The starting design was a nanobody (VHH) modelled against an MmcQ/YjbR family DNA-binding protein from an Acidimicrobiales bacterium. All structures and outcomes described here were computed, and none was measured in an experiment.

Target sequence: MLNKLRSVVLSLPGVEERVSHHAPSFYVRSKSFCRFHDVEFGSDDRVALWCRAPSGAAAELSTAEPERFFQPTPSASGVFADWLGVYLDTVGSDAPDWKELGAMLEEAYRLVAPKRLAAELDQR

Starting nanobody: EVQLVESGGGLVQAGGSLGLSCSASGLTGYFIFFGWYRQAPGKQREFVARIRRTGKANYADTVKGRFTISRDNAKNTVYLQMNSLKPEDTAVYYCSSFHIMLGRYWGQGTLVTVSS

This is the structural model for those sequences.
Amino acid sequence: MLNKLRSVVLSLPGVEERVSHHAPSFYVRSKSFCRFHDVEFGSDDRVALWCRAPSGAAAELSTAEPERFFQPTPSASGVFADWLGVYLDTVGSDAPDWKELGAMLEEAYRLVAPKRLAAELDQR
Amino acid sequence: EVQLVESGGGLVQAGGSLGLSCSASGLTGYFIFFGWYRQAPGKQREFVARIRRTGKANYADTVKGRFTISRDNAKNTVYLQMNSLKPEDTAVYYCSSFHIMLGRYWGQGTLVTVSS
């Protein structure tokens, strides 16, 4: 799962990976937009990604399809308040859809990327 | 811009069937799912059915086994087949979609009246 996530997000202009709070995290110009979580780095047994989302989207998606989506618990400072959680350890009809995840990750990137870097993506 | 246009509403007797369609235009970006909601007079809008691009569908308990949602990706059209209709199914039916960046869109609605 982590290598597949890397193949998607590291293809975006200016993205770099760092470890932050014991989890692989992805940044553009010092702003994070995606994190990878597995059992080694979390308090639960799930494998997931967290990504930025438009205000209200995480609540709507987690209500509609709680088997695939969740709202990450915000830190005490509220840092993850508009982030979306996506389970990656699902199977069958709820298994990760990497076309859908690719679109979500691109939009998460666009929420934080400088306009000139986001414009490079539009040229592709 | 995204536009959702419903059709197929009308008057039908209890026990009958009716098919609704929703034509989508202006589709840009990625939509997580398309669906149907309904609103009876004096009541809040309620979920009926939704369908992912993969074809997986989910239904409200009140319509499960009677209604079928489907989609034709080539025509950008979503369908709701309603069988074994009851007077309680009388409502304005709204097509809806959820865009990954822009959120939810609604159609104008189509009236379904089920007479006893």
């Amino acid at each position: 799962m982590l290598n597949k996530l890397r193949s998607v997000v590291l293809s975006l202009p200016g993205v770099e990976e760092r470890v932050s709070h014991h989890a692989p995290s992805f940044y553009v110009r010092s702003k994070s937009f995606c994190r990878f979580h597995d059992v080694e780095f979390g308090s639960d047994d799930r494998v997931a990604l967290w990504c930025r989302a438009p205000s209200g989207a995480a609540a709507e998606l987690s209500t509609a399809e709680p088997e695939r989506f969740f709202q990450p618990t915000p830190s005490a400072s509220g840092v993850f308040a508009d982030w979306l959680g996506v389970y990656l350890d699902t199977v069958g009809s709820d298994a990760p859809d990497w076309k859908e995840l690719g679109a979500m990750l691109e939009e998460a990137y666009r929420l934080v990327a400088p306009k000139r870097l986001a414009a490079e993506l539009d040229q592709r | 811009e995204v536009q959702l246009v419903e059709s197929g509403g009308g008057l039908v007797q209890a026990g009958g069937s009716l098919g609704l369609s929703c034509s989508a235009s202006g589709l840009t970006g990625y939509f997580i799912f398309f669906g149907w909601y309904r609103q009876a007079p004096g009541k809040q809008r309620e979920f009926v059915a939704r369908i992912r691009r993969t074809g997986k569908a989910n239904y409200a308990d009140t319509v499960k086994g009677r209604f079928t949602i489907s989609r034709d990706n080539a025509k950008n059209t979503v369908y709701l087949q309603m069988n074994s209709l009851k007077p309680e199914d009388t409502a304005v039916y709204y097509c809806s979609s959820f865009h990954i960046m822009l959120g939810r869109y609604w159609g104008q609605g189509t009236l379904v009246t089920v007479s006893s």

Residues are numbered sequentially along each chain, without an antibody numbering scheme. The binder's CDR1 and CDR3 lay across a helical, partly hydrophobic surface that included the target's L61, A64, A103, M104 and L111. CDR2 directed basic side chains toward the target's acidic loop residues E65, E67 and D94, while binder R104 paired with target E60. Each variant was made from the best design so far, the current lead, and compared with it.

## Variant 1: K56R

The binder's K56, in CDR2, formed salt bridges with target E67 and D94 and rested against S93. With K56R, predicted binding was reduced. The variant could not be docked reliably, so its contacts were unknown. Arginine kept the positive charge, which suggested that the size or shape of the charged group also mattered here.

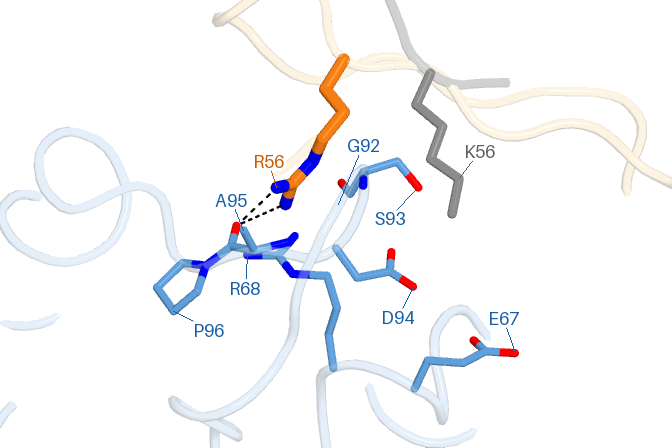
K56R near target E67, S93 and D94, with the old side chain in gray, the new one in orange and target residues in blue. Only one of the repeated predictions is pictured each time, with dashes for its possible hydrogen bonds; the discussion ignores those that don't recur across predictions.

## Variant 2: I32G

In CDR1, binder I32 lay against the target's L61, E100 and M104. Computed binding went down with I32G, and no dependable placement emerged. Glycine has no side chain, so it probably left a gap over this hydrophobic patch and may have loosened the loop.

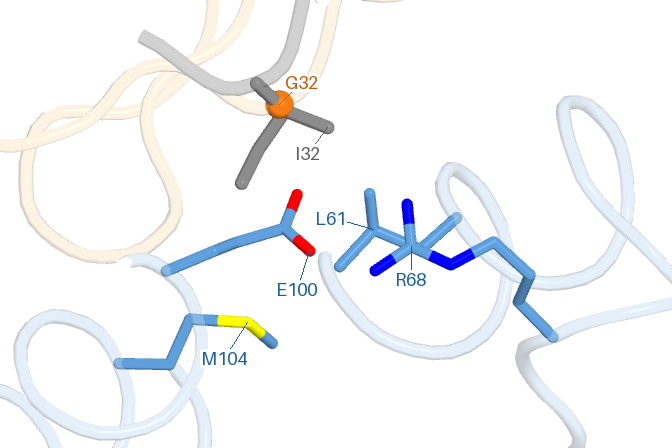
I32G beside target L61, E100 and M104.

## Variant 3: R50V

Binder R50, in CDR2, touched target A64, hydrogen-bonded to its backbone and formed a salt bridge with E65. R50V was expected to reduce affinity. The model left the binder's position uncertain. A short, branched valine may have been unable to reach the surface that arginine had covered.

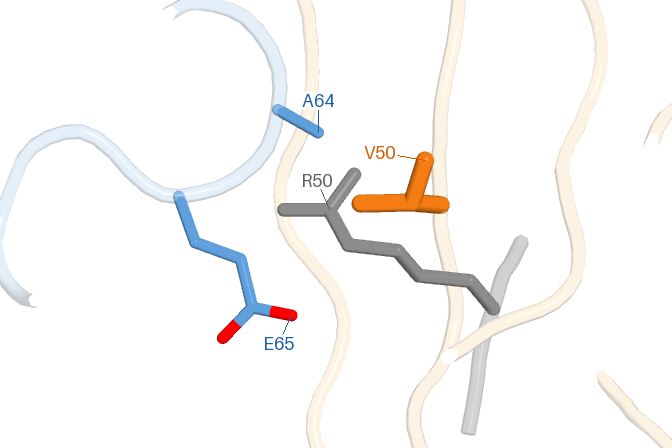
R50V with target A64 and E65.

## Variant 4: R50S

R50S put a small polar residue in place of the same arginine, which had engaged target A64 and E65. Predicted binding fell, and the complex had no well-defined arrangement. Serine can form hydrogen bonds, but it was probably too short to make useful contact with either residue.

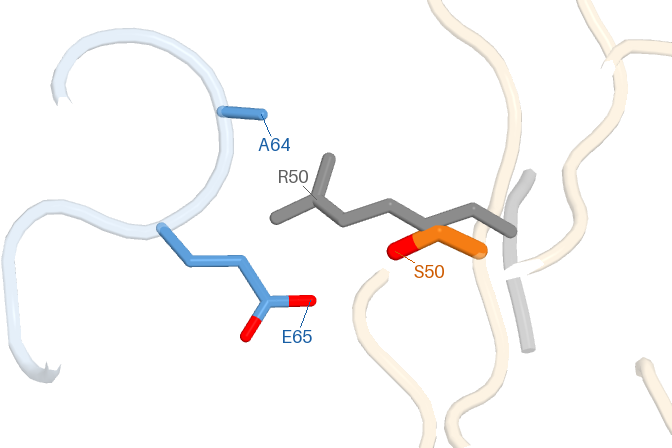
R50S opposite target A64 and E65.

## Variant 5: R50Y

R50Y offered target A64 and E65 an aromatic ring in place of the arginine that had contacted them. Computed binding dropped, with no trustworthy structure to inspect. Tyrosine had ample length, but its rigid ring may have fitted poorly where a flexible chain had lain. The starting design remained the current lead.

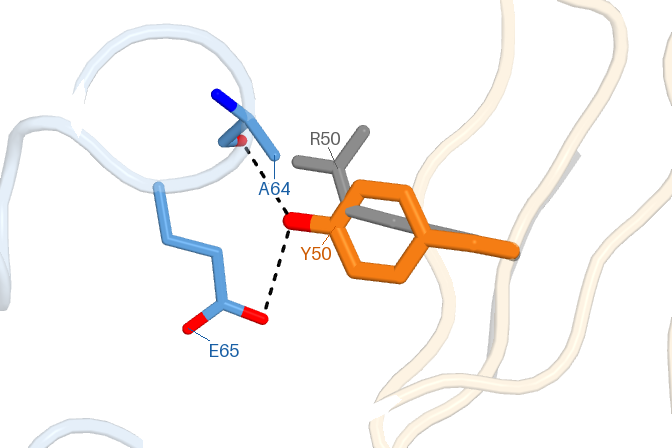
R50Y next to target A64 and E65.

## Variant 6: F98Y

The binder's F98, in CDR3, sat on the target helix carrying A57, E60 and L61. F98Y was expected to enhance affinity, and this variant became the current lead.

Y98 kept E60 and L61 but no longer touched A57, and binder F33 gained contact with target L61. No hydrogen bond appeared for the new hydroxyl. A small shift that seated the aromatic residues better around L61 was a possible explanation, though the contacts did not settle it.

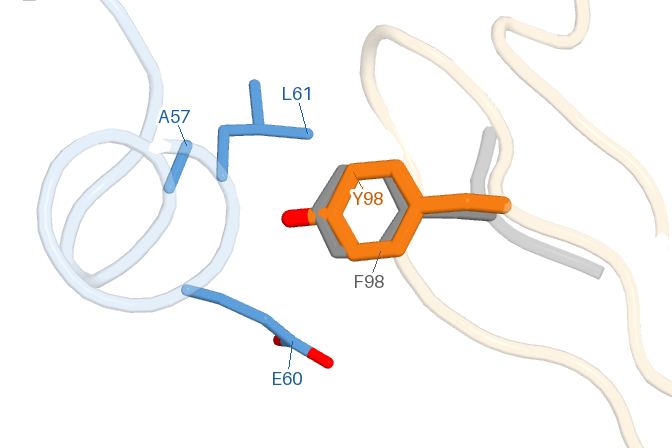
F98Y against target A57, E60 and L61.

## Variant 7: K56L

In the current lead, binder K56 touched target S93 and formed a salt bridge with D94. K56L lowered predicted binding.

Leucine still met S93 but could not pair with D94. Binder R52 gained packing against target E65, while binder Y30 lost contact with target E100, and binder R53 with target K99. The missing salt bridge was a likely cost. Since arginine had also fared worse, the position seemed to need lysine's shape as well as its charge.

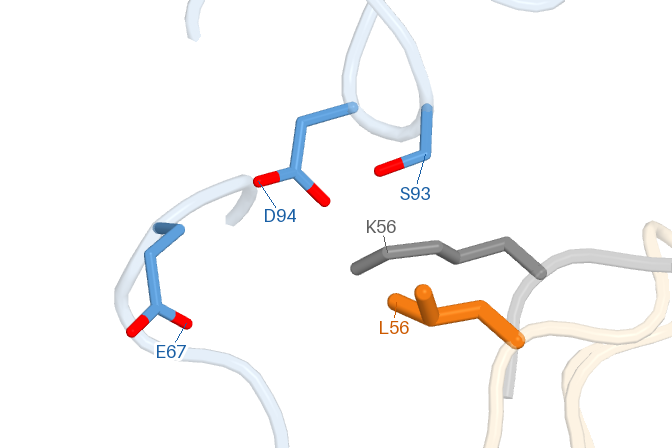
K56L near target E67, S93 and D94.

## Variant 8: I32Y

I32Y enlarged the CDR1 residue that nestled against target L61 and M104. The result was a large drop in computed binding, and the variant could not be placed with confidence. Tyrosine was probably too bulky. Together with the glycine result, this suggested a space that had to be filled without being crowded.

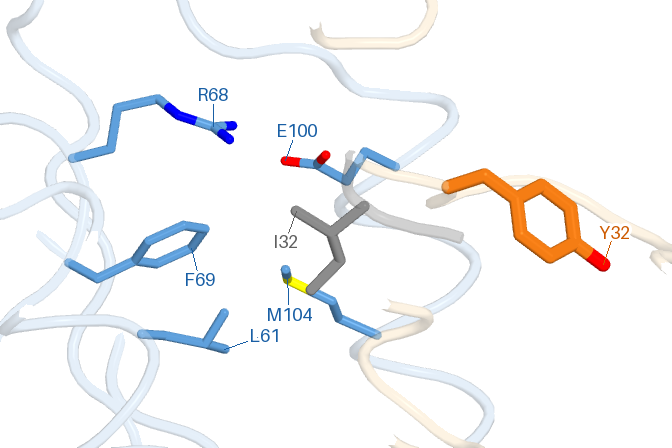
I32Y overlaid on the lead's pose, among target L61, F69 and M104.

## Variant 9: F33W

Binder F33, also in CDR1, covered target L61 and A64. With F33W, predicted binding was essentially unchanged, and the lead kept its phenylalanine.

Tryptophan retained those contacts and extended to target E65, but binder R50 lost its salt bridge with that glutamate. The gain and the loss may have cancelled, an example of how a larger contact surface need not improve a design.

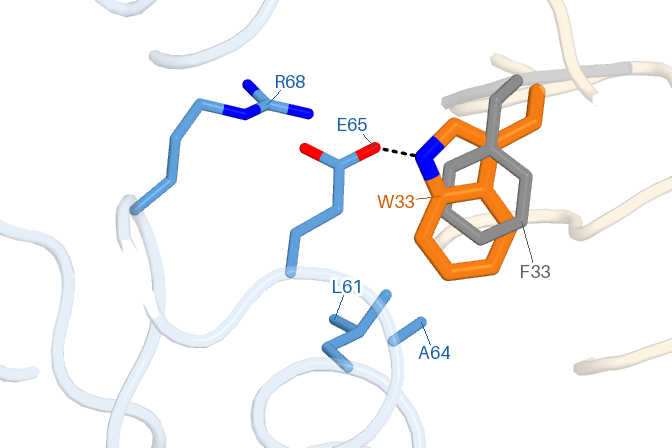
F33W over target L61, A64 and E65.

## Variant 10: R52E

The binder's R52, in CDR2, formed salt bridges with target E65, E67 and D94 and a hydrogen bond to the backbone of S93. It also lay against the like-charged target R68. R52E was expected to reduce affinity sharply, and no reliable complex was obtained. Placing a carboxylate within this acidic cluster probably turned attraction into repulsion, outweighing any benefit from being near R68.

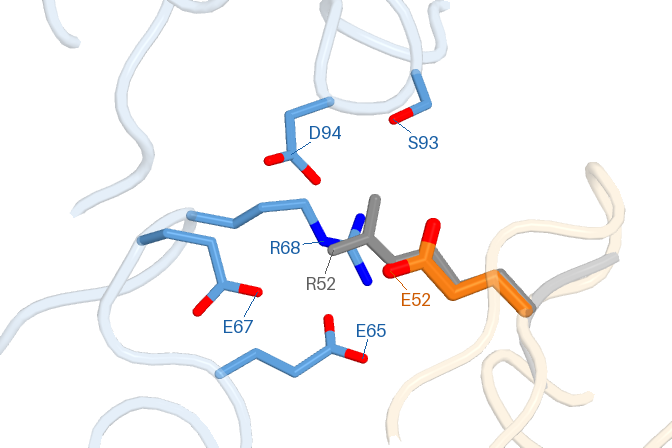
R52E overlaid on the lead's pose, with target E65, E67, R68 and D94.

## Variant 11: R50S

R50S was next tried in the lead carrying Y98, where binder R50 lay along target A64 and E65 and still made its backbone hydrogen bond and salt bridge. Computed binding went down steeply, leaving the binder's orientation unresolved. Serine thus fared poorly in both backgrounds, consistent with its being too small to cover this spot.

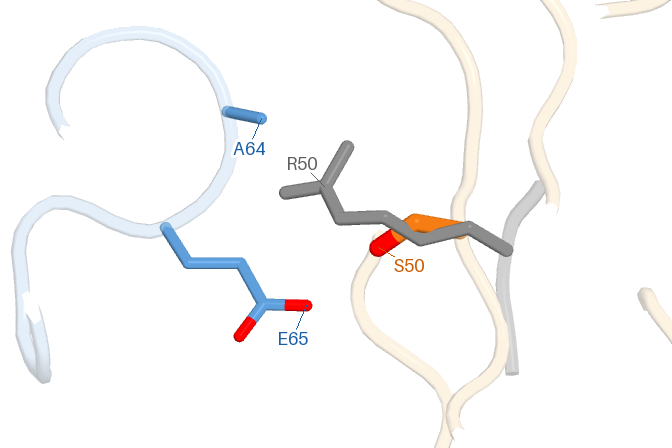
R50S in the Y98 background, facing target A64 and E65.

## Variant 12: R53W

Binder R53, in CDR2, rested against target K99 despite their shared positive charge. R53W greatly reduced predicted binding and gave no settled binding mode. Removing the like-charge pairing was evidently not enough to help. The broad indole may have fitted badly on a polar surface where target D97 and E100 flanked the lysine.

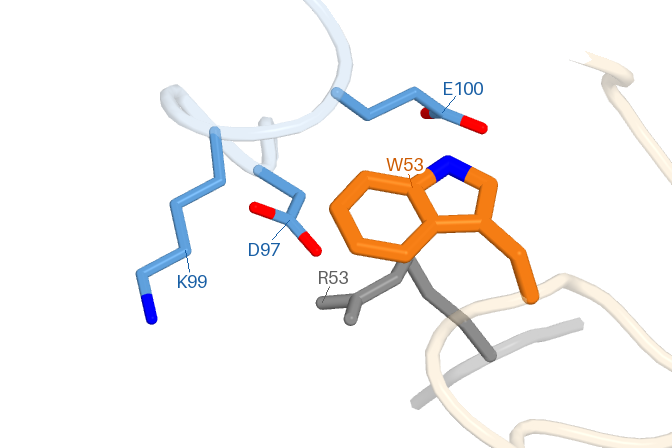
R53W near target D97, K99 and E100.

## Variant 13: R52L

R52L placed a neutral, hydrophobic side chain where binder R52 had bridged target E65, E67 and D94 and bonded to the S93 backbone. Computed binding fell by a wide margin, and the docking was again uncertain. Because leucine brought no negative charge, repulsion alone could not account for both results at this position. The arginine's own polar network appeared to be needed.

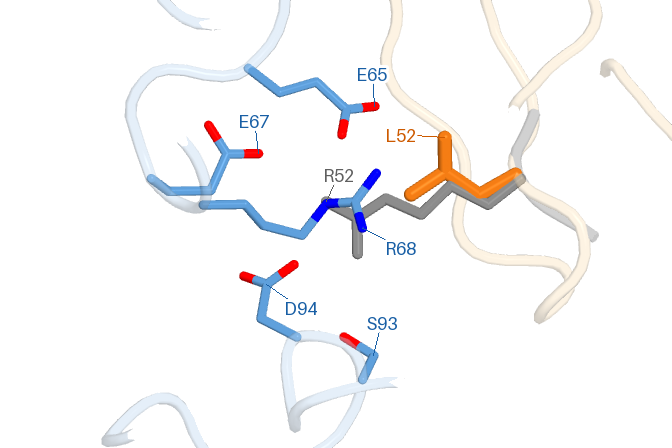
R52L overlaid on the lead's pose, with target E65, E67, S93 and D94.

## Variant 14: R50L

R50L exchanged the binder arginine that bonded to the backbone of target A64 and paired with E65 for a medium-sized aliphatic residue. Predicted binding improved, and the current lead now carried F98Y + R50L.

L50 gave up those polar interactions but stayed in contact with A64 and E65, and binder N58 gained a hydrogen bond to target E67. Positive charge was therefore dispensable here. Leucine probably supplied the right reach and shape, where valine and serine were too short and tyrosine too bulky, although valine and tyrosine had been tried only in the starting design.

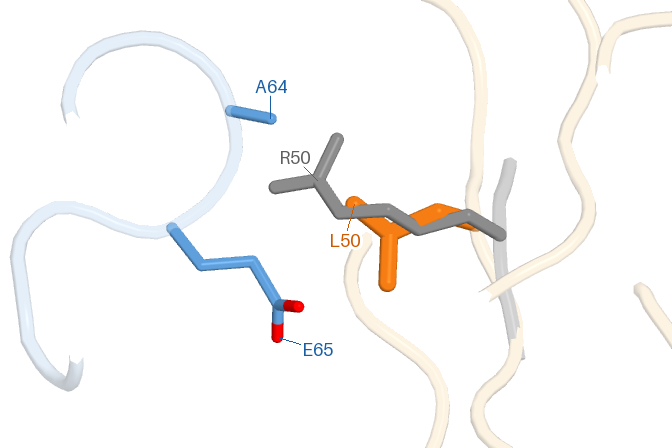
R50L alongside target A64 and E65.

## Variant 15: R104P

At the end of CDR3, binder R104 formed a salt bridge with target E60. R104P was expected to reduce affinity substantially.

Proline only grazed E60. Changes also reached CDR2, where binder R52 lost its salt bridge and N58 its hydrogen bond to target E67, and binder R53 was no longer close to target K99. Proline both removes charge and restricts the backbone, so it may have shifted the whole binder, and the cost could not be assigned to the E60 bridge alone.

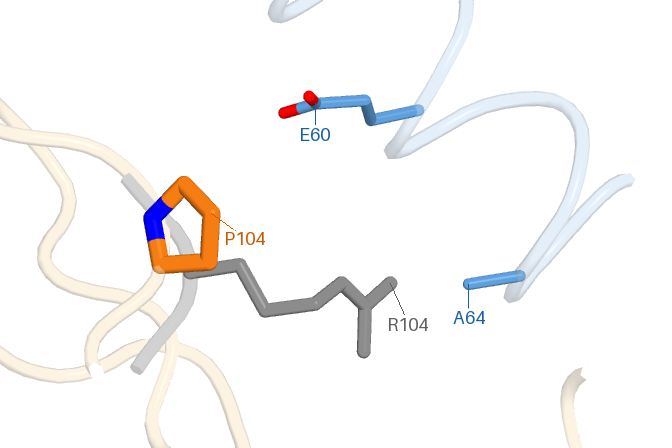
R104P near target E60 and A64.

## Variant 16: I32V

By this stage, binder I32 contacted target L61, F69 and M104. I32V, which trimmed away a single carbon, caused a large fall in predicted binding. No credible structure was available to show why so small a change mattered so much. With glycine and tyrosine also disfavored, a close fit to isoleucine was the simplest inference.

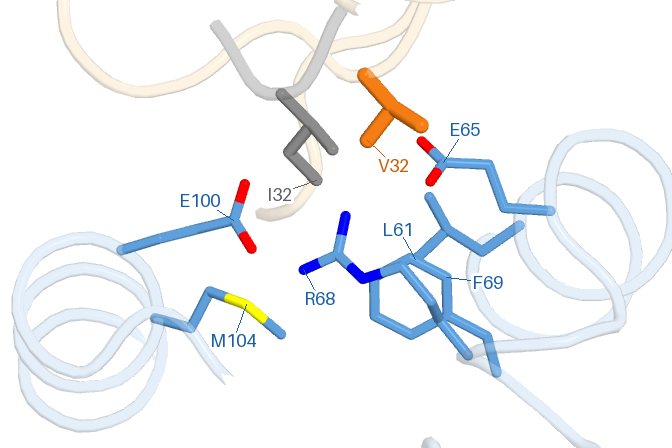
I32V among target L61, F69 and M104.

## Variant 17: I100W

The binder's I100, in CDR3, touched target A103 and M104. With I100W, computed binding went up, and the substitution joined F98Y + R50L in the current lead.

W100 left A103 and reached the target's strand residues C51 and L84, loop residues A53 and P54, and helical L61, M104 and E107. It also hydrogen-bonded to the M104 backbone. Binder Y30 gained a hydrogen bond to target E100 and contact with M104. The indole apparently filled a largely hydrophobic pocket that isoleucine had only bordered, while offering a polar NH to the backbone.

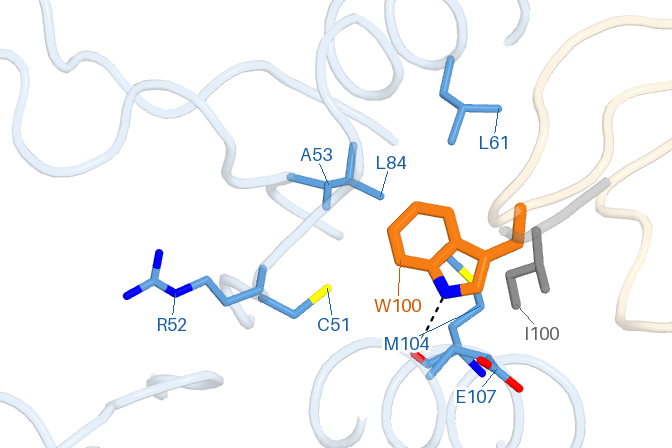
I100W with target C51, A53, L61, L84, M104 and E107.

## Variant 18: R53G

In this lead, binder R53 still lay against target K99 and also formed a salt bridge with D97. Predicted binding was much reduced by R53G, and the binder had no clear placement. Glycine removed the side chain and may have made CDR2 more flexible. Taken with the tryptophan result, this suggested that a long, flexible, charged residue suited this polar edge despite the nearby lysine.

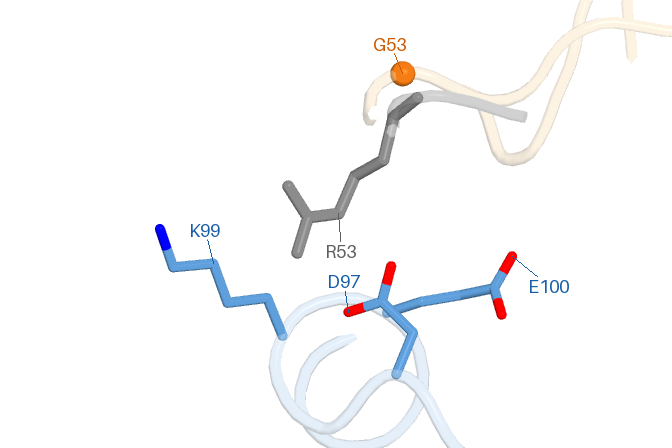
R53G beside target D97, K99 and E100.

## Variant 19: M101F

Binder M101, in CDR3, fitted against target P54, E107 and L111. M101F was expected to reduce affinity greatly, and the modelled complex was too uncertain to interpret. Both residues are hydrophobic, but methionine can bend to follow a surface. A rigid ring beside the bulky W100 may have lacked room.

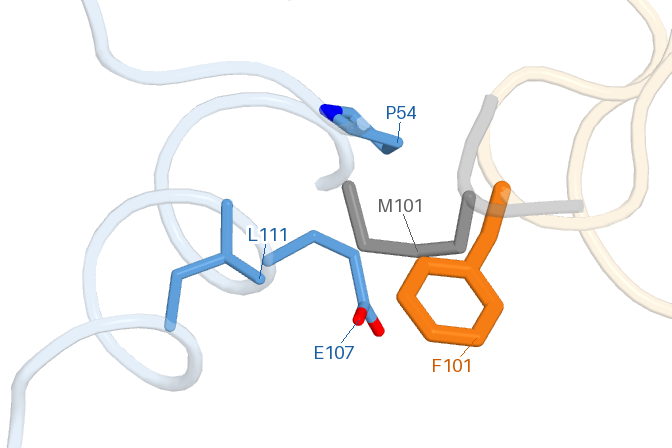
M101F with target P54, E107 and L111.

## The resulting design

The best design overall carried F98Y + R50L + I100W. Its predicted binding was far better than that of the starting nanobody, and its interface was modelled with confidence.

Final sequence: EVQLVESGGGLVQAGGSLGLSCSASGLTGYFIFFGWYRQAPGKQREFVALIRRTGKANYADTVKGRFTISRDNAKNTVYLQMNSLKPEDTAVYYCSSYHWMLGRYWGQGTLVTVSS

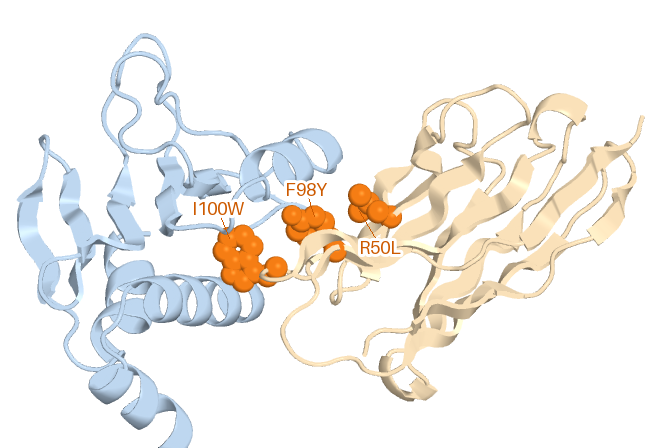
The whole final complex, with the target in pale blue, the binder in pale orange and the side chains that differ from the start as orange spheres.

## What this target wants from a binder

The predictions favored a closely fitted hydrophobic center. At binder position 100, tryptophan filled the pocket lined by target C51, L61, L84 and M104. Position 32 called for isoleucine against target L61, F69 and M104, and position 101 favored flexible methionine over phenylalanine. Tyrosine was preferred at 98, while either phenylalanine or tryptophan served at 33. Leucine at 50 covered target A64 and E65 without needing a charge.

Around that center, the predictions favored basic residues facing the target's acidic groups. Binder R52 met the cluster of target E65, E67 and D94, K56 met D94, R53 met D97, and R104 met E60.

The changes they disfavored were neutralizing or reversing the charge at binder position 52, shrinking or enlarging 32, putting very small or aromatic residues at 50 or 53, and introducing proline at 104. Even the seemingly conservative K56R and I32V lowered predicted binding, so side-chain shape appeared to matter alongside charge and hydrophobicity.